Target, the CRISPR-associated endoribonuclease Cas2 from Ectothiorhodospiraceae: MQTFIIGYDISGNRARRRAMKALEAYGTRVQRSVFEIHVRGEAQLRDLLARLREELAEEEGADLRAWRLTEEGRRQSATLSGEPLSPLPAVIIL

Starting antibody Fv, with heavy (H:) and light (L:) chains each numbered sequentially: VH: EVQLQQSGAELVRPGSSVKISCKGSGYNFISLNMNWVKQRPGQGLEWIGQIMILFDLINYNGKFKGKATLTADKSSSTAYMQLSSLTSEDSAVYFCASSKDFLSEILEFWGQGTSVTVSS VL: DIVLTQSPASLTVSLGQRATISCRASESVQLRTRIYMHWYQQKPGQPPKLLIYRASRLESGIPARFSGSGSRTDFTLTINPVEADDVATYYCQQSRKLPYTFGGGTKLEIK

Modelled complex:
């Protein structure tokens, strides 16, 4: 499972809403323009990237940034409230 | 500006493997989508696949699955393509080519090419 | 796979004249207003060089005598006026769907 912090600056309202919808499929909006994204495998990652490329295809000057967050880095992160970062998706251990 | 420097020419035997390198500089290597393109002598261009380095995600042209293996070493800013089970059909010039960012699909920057000759 | 068919396969023109190269895609390479068709120039012993991206946008450093047009499935590269330095093979390439594909190429010569 890969975790990314995605921040964006998208001027067009339609493009921004569509990009947000793509991000909501794989994560949680943690700030106004910031998502924490969890993808379990390559299929989810390909779907997310294809959707973002297509939703931003017509948007001039859009900016999107991705910070790759290791499990250790995530565990060593904090919020001002003292709550942890967004919970990881449920995992079935067999 | 992105600059791509490829490894030198290779003369190899049928059935062996070869690994070609493509070193990127002048930009953040991790943000590049590195593509590989084949050109046989006197012929056109074939897209082999890409590695989206930030995401550790590899997309292959189905024609090259099992033939080509794409990797990247982030610490050395170098992408690699390994060709296995070489035949005369693999004799070609191989180019690396990159976009300028991790969402771009445009093959804007190109390496100088690496010639691979497969002969007995 | 999206098949790109270039015509003509080779073209001979006089210096100062117009050269026109066609590329037809087996399915649309356009999503709404964004077009995923690109043009490259290749000289012997050199890598391809990007000329035109997204059908009509001129890459930095490319002379304005190169232009591109078209939409959906039908695309044109125009060189006007043709100069001696333009002797090369020209390729169209689509990035709308994986695998990316190239046209068969058009060899430009000057008589």

All structures and effects on binding described here are computational predictions, not measurements.

## Round 1

Once H:L54F is introduced, the antibody becomes a tighter binder in the prediction. In CDR-H2, leucine offers only a backbone hydrogen bond to R68 (unprefixed residues are the target's). Phenylalanine keeps it and settles against the strand residues F4, A66, W67 and R68. The broad ring probably covers nonpolar surface that leucine leaves exposed. The edit is kept.

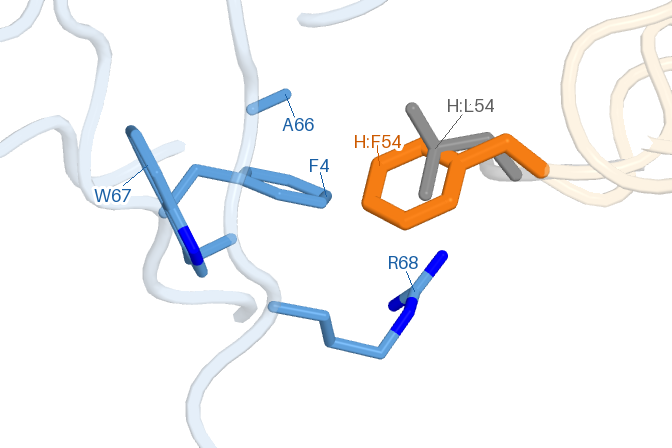
H:L54F beside F4, A66, W67 and R68, with the old side chain gray, the new one orange and target residues blue. Only one of the repeated predictions is pictured each time, with dashes for its possible hydrogen bonds; the text follows the consensus of the predictions, so the two can differ.

## Round 2

Following L:R57N, the complex shows essentially unchanged predicted binding. This CDR-L2 arginine forms a salt bridge with E60, while asparagine makes no lasting contact, so the bridge seems dispensable. Arginine stays.

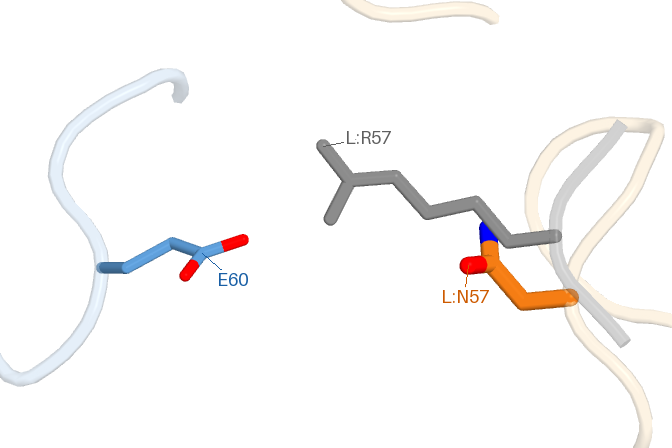
L:R57N near E60.

## Round 3

For L:R34V/L:Y36P, the model expects binding to rise. In CDR-L1, valine rests against A57 as arginine did, and proline gives up tyrosine's faint touch there. L:R32 gains contact with E54, and L:R54 with A57. The loop may sit better, though neither edit can be credited alone. Both are carried forward.

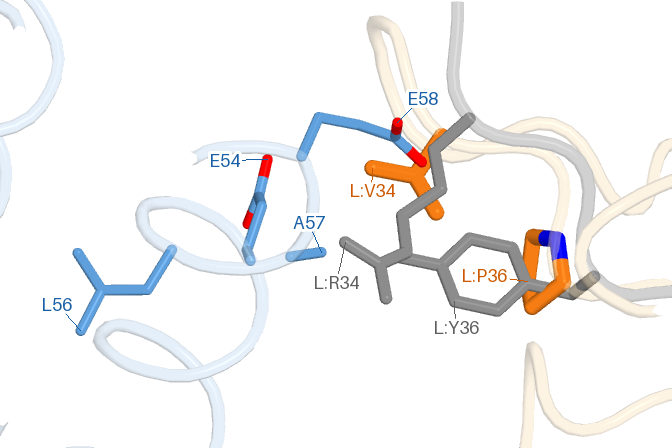
L:R34V/L:Y36P with E54, L56, A57 and E58.

## Round 4

With H:I30L/H:I58V/L:P36Y, predicted binding stays much as before. H:30 makes no stable contact either way, H:58 keeps its backbone hydrogen bond to R46, and tyrosine only grazes E54 and A57. L:R96 takes over a salt bridge to E54 from L:R32, perhaps an even trade. None is kept.

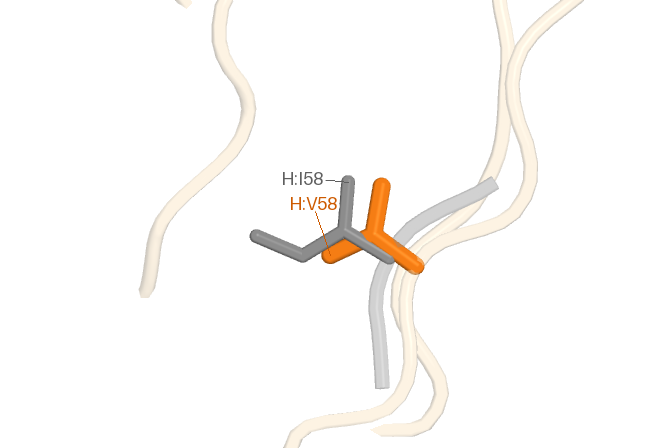
H:I58V, with no target residue close enough to draw.

## Round 5

Once H:F102Y is introduced, the antibody becomes a weaker predicted binder. The CDR-H3 phenylalanine lies against L64, whereas tyrosine merely brushes L64, R65 and A66. Neighboring H:L103 also loses L52. The added hydroxyl probably fits poorly in this nonpolar spot. Phenylalanine stays.

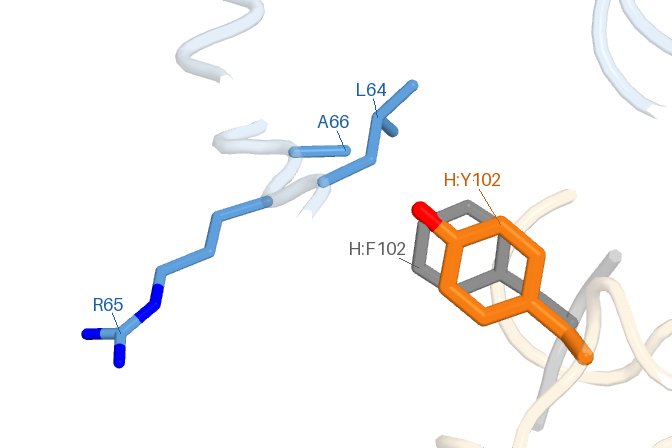
H:F102Y beside L64, R65 and A66.

## Round 6

Following H:I58V/L:P36Y, the modelled complex shows about the same binding. The bond to R46 comes from the H:58 backbone, which valine supplies just as well, and tyrosine again only skims E54 and A57. Neither edit is kept.

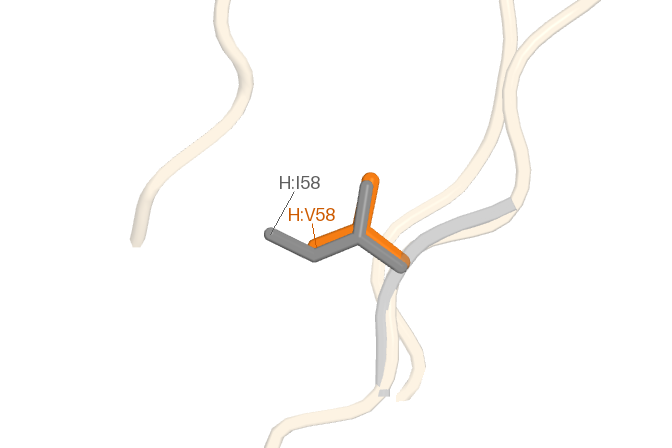
H:I58V, shown without target residues because none is close enough.

## Round 7

For H:F102M/L:V34A, the model expects binding to hold. Methionine preserves the L64 contact and reaches A66, suggesting that a flexible nonpolar chain can replace the ring. Alanine reduces valine's contact with A57 to a light touch on A57 and E58. The best design so far is unchanged.

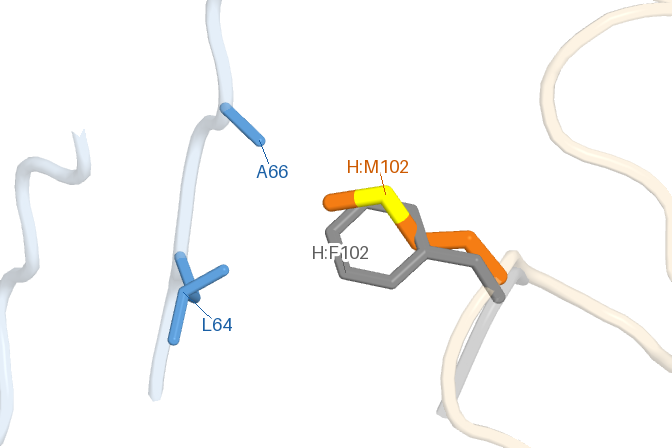
H:F102M beside L64 and A66.

## Round 8

Owing to H:F54W/H:F55V, the complex is predicted to weaken. Tryptophan keeps F4 and A66 but loses W67 and R68, backbone hydrogen bond included. Valine keeps F4 and L45 but loses L49, and the H:D56 salt bridge to R68 breaks. One side chain may be too bulky and the other too short, but their effects cannot be separated. Both are dropped.

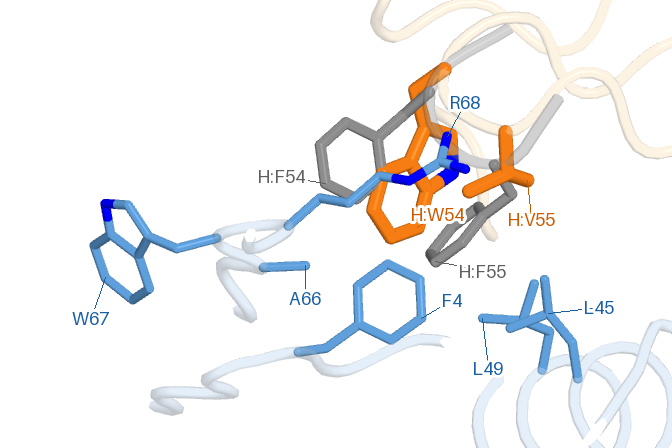
H:F54W/H:F55V among F4, L45, L49, A66, W67 and R68.

## Round 9

Once H:I58V is introduced alone, the antibody is predicted to bind neither more tightly nor more weakly. The backbone bond to R46 persists, so isoleucine's extra carbon appears to matter little. The edit is not kept.

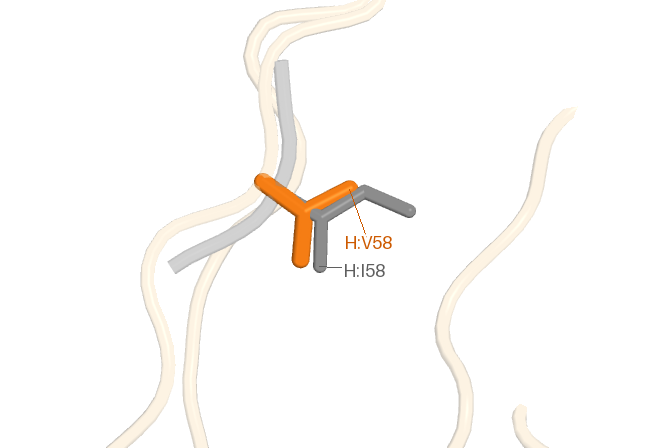
H:I58V, with no target residue within drawing range.

## Round 10

Following H:L57F/H:L103V, the complex shows severely impaired predicted binding. Phenylalanine retains leucine's contacts with E42, L45 and R46 and adds L49, but adjacent H:I58 loses its bond to R46. Valine trades the L52 contact and the backbone hydrogen bond to R53 for contact with R53 and L56. Losing these backbone anchors along the helix plausibly outweighs the new contacts. Both leucines stay.

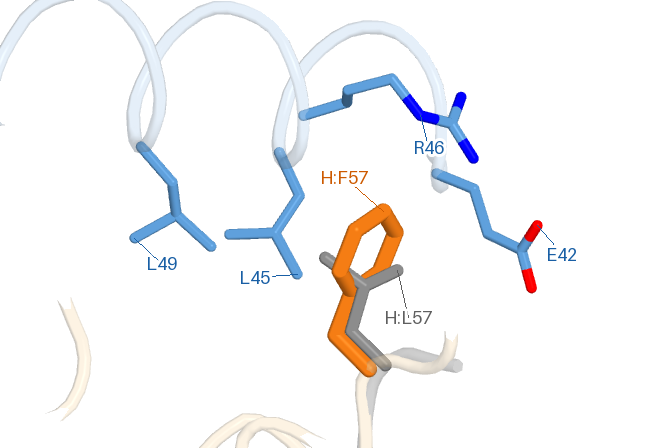
H:L57F against E42, L45, R46 and L49.

## Round 11

For H:S31G/L:L31F, the model expects binding to remain about level. H:31 has no persistent contact in either form. At L:31, phenylalanine leans on E54 as leucine did, and a larger nonpolar group probably gains little beside a charged residue. Neither is kept.

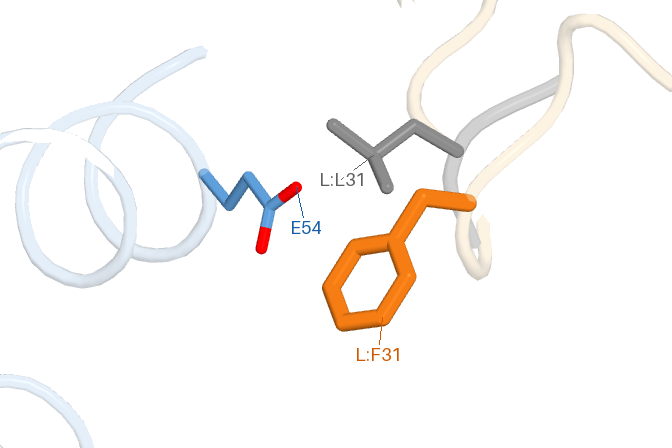
L:L31F beside E54.

## Round 12

With L:P36Y alone, the complex is computed to hold together as before. Tyrosine only glances off R53 and E54, where proline makes no lasting contact. This suggests that proline was not essential to the gain in round 3, though it remains in the design.

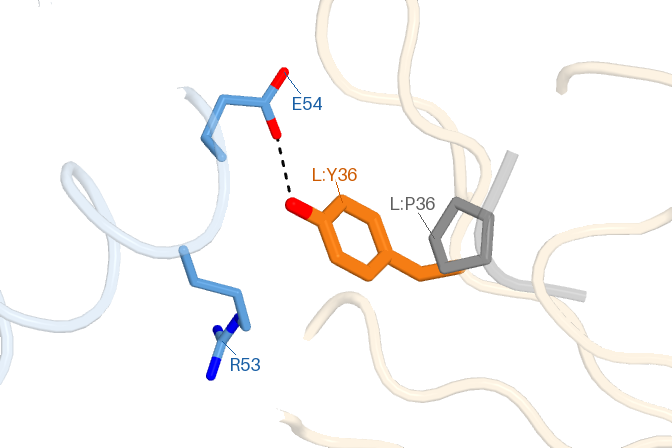
L:P36Y near R53 and E54.

## Round 13

Once H:I30L/H:L32K/L:V34R is introduced, the antibody becomes a tighter predicted binder. Neither CDR-H1 position holds a contact before or after. At L:34, valine's contact with A57 gives way to an arginine that lies along R53 and E58 and forms a salt bridge with E54, despite the like charge of R53. L:R32 loses its own bridge to E54, but it and L:T33 gain backbone hydrogen bonds to that residue, and H:L103 reaches L49.

Arginine made no such bridge in the starting design, so its value may depend on its surroundings, which now include L:P36. Indirect help from the heavy-chain edits is also possible. All three are carried forward.

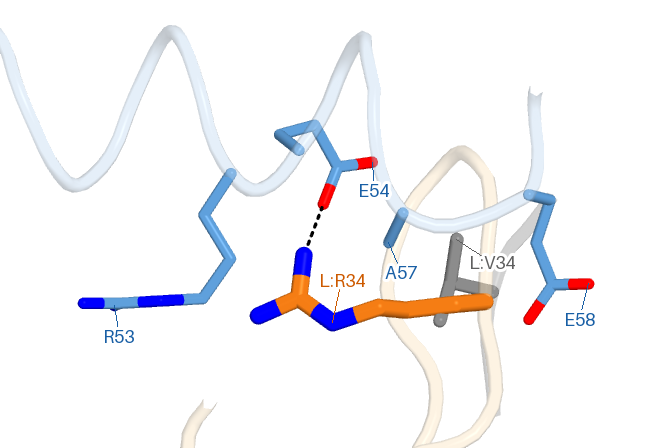
L:V34R with R53, E54, A57 and E58.

## Round 14

Following H:F54V/H:E105D, the modelled complex shows greatly impaired binding. Valine keeps the backbone bond to R68 but loses the ring's contacts with F4, A66, W67 and R68. Aspartate preserves glutamate's salt bridge to R53. Given round 1, the missing ring is the likelier cause, although L:R32 and L:T33 also lose their backbone bonds to E54. Both edits are dropped.

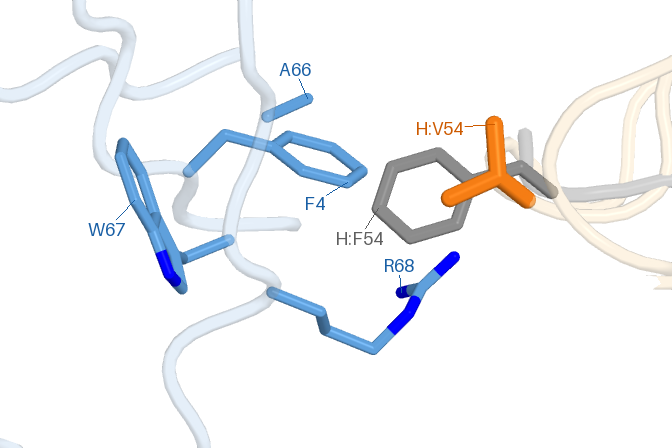
H:F54V facing F4, A66, W67 and R68.

## Round 15

For H:D56E/H:L103D/L:R34S, the model expects binding to fall sharply. The longer glutamate loses the salt bridge to R68. Aspartate at H:103 gives up L49, L52 and the backbone bond to R53, as might be expected of a charge facing leucines. Serine touches only E58, losing the bridge to E54. Any of these could contribute, and none is kept.

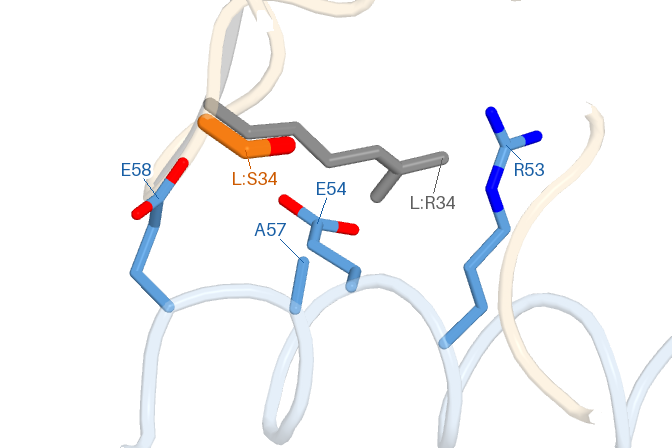
L:R34S with R53, E54, A57 and E58.

## Round 16

With L:L31K/L:T33D, the complex is predicted to be about as stable as before. Lysine rests more fully against E54 than leucine does. Aspartate exchanges threonine's hydrogen bonds to E54 for a salt bridge with R14. This charged surface seems to accept alternative polar pairings. The best design so far stands.

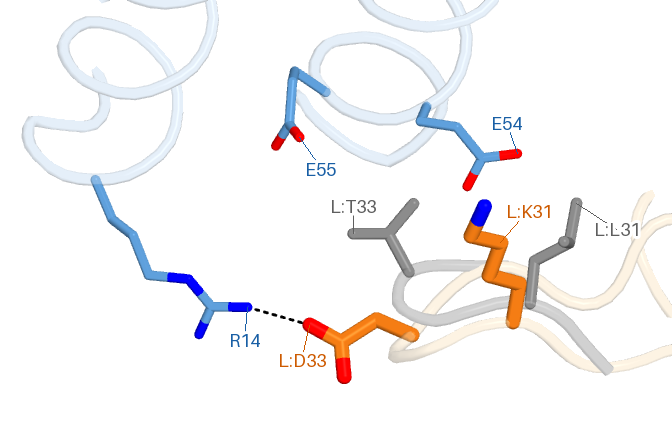
L:T33D/L:L31K near R14, E54 and E55.

## Round 17

Once H:F54L/H:D56N/H:F102W is introduced, the antibody becomes a weaker binder in the prediction. Leucine keeps only the backbone bond to R68, and neutral asparagine cannot form aspartate's salt bridge there. Tryptophan retains L64 and adds A66. Undoing round 1 probably explains some of the decline, leaving tryptophan's own effect unknown. All three are dropped.

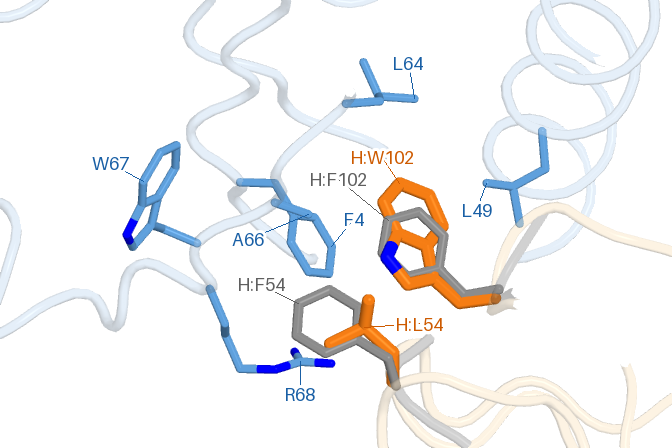
H:F54L/H:F102W among F4, L49, L64, A66, W67 and R68.

## Round 18

Following H:F55V/L:R34K, the complex shows much poorer predicted binding. Valine touches L45 and L49 but not F4, again covering less than phenylalanine. Lysine still touches E54, but its salt bridge moves to E59, and the backbone bonds from L:R32 and L:T33 to E54 disappear. Either edit could be responsible, and neither is kept.

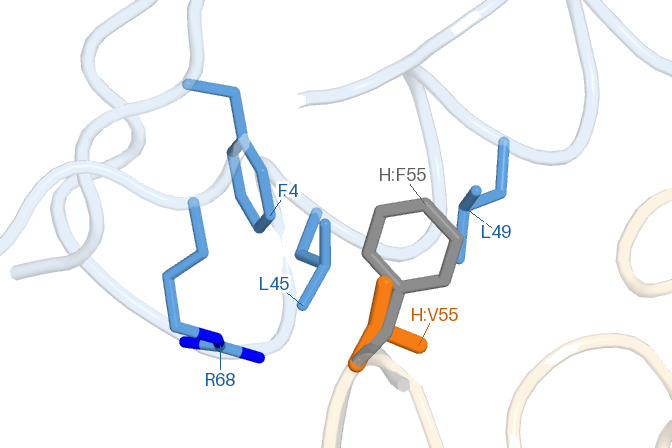
H:F55V with F4, L45, L49 and R68.

## The resulting design

The best design overall comes from round 13. It differs from the start by H:I30L/H:L32K/H:L54F/L:Y36P, with L:34 back at arginine. Its interface is modelled with confidence, and its predicted binding is far better than the start's.

Final sequence: VH: EVQLQQSGAELVRPGSSVKISCKGSGYNFLSKNMNWVKQRPGQGLEWIGQIMIFFDLINYNGKFKGKATLTADKSSSTAYMQLSSLTSEDSAVYFCASSKDFLSEILEFWGQGTSVTVSS VL: DIVLTQSPASLTVSLGQRATISCRASESVQLRTRIPMHWYQQKPGQPPKLLIYRASRLESGIPARFSGSGSRTDFTLTINPVEADDVATYYCQQSRKLPYTFGGGTKLEIK

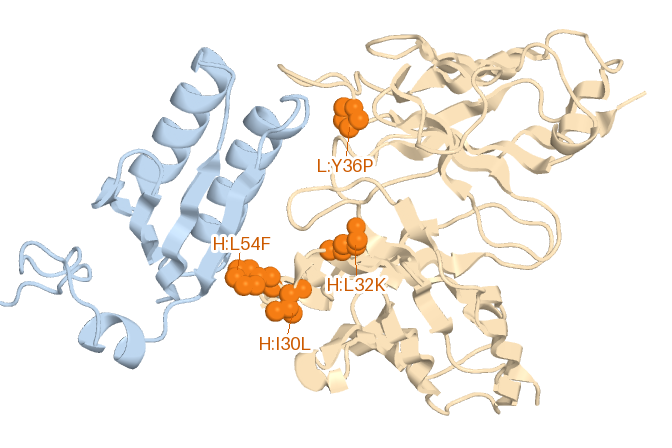
The final complex, with the target pale blue, the binder pale orange and side chains that differ from the start as orange spheres.

## What the target wants

The predictions favor nonpolar side chains of the right size on the target's strands and neighboring helix. The clearest case is phenylalanine at H:54, covering F4, A66, W67 and R68. Beside it, H:F55 spans F4, L45 and L49, while H:L57 and H:L103 lie along the helix. At H:102, phenylalanine or possibly methionine suits L64.

Around this core, the favored design pairs acids with target arginines, H:D56 with R68 and H:E105 with R53. It also keeps backbone hydrogen bonds from H:54, H:58 and H:103 to R68, R46 and R53. CDR-L1 meets E54 with polar groups, including L:R34 in the final context, while L:31, L:36, L:57 and H:58 tolerate the substitutions tried.

The predictions argue against tyrosine at H:102 and leucine at H:54. With less certainty, since these edits came in combinations, they also disfavor valine or tryptophan at H:54, valine at H:55, phenylalanine at H:57, valine or aspartate at H:103, and changes that break the H:D56 salt bridge.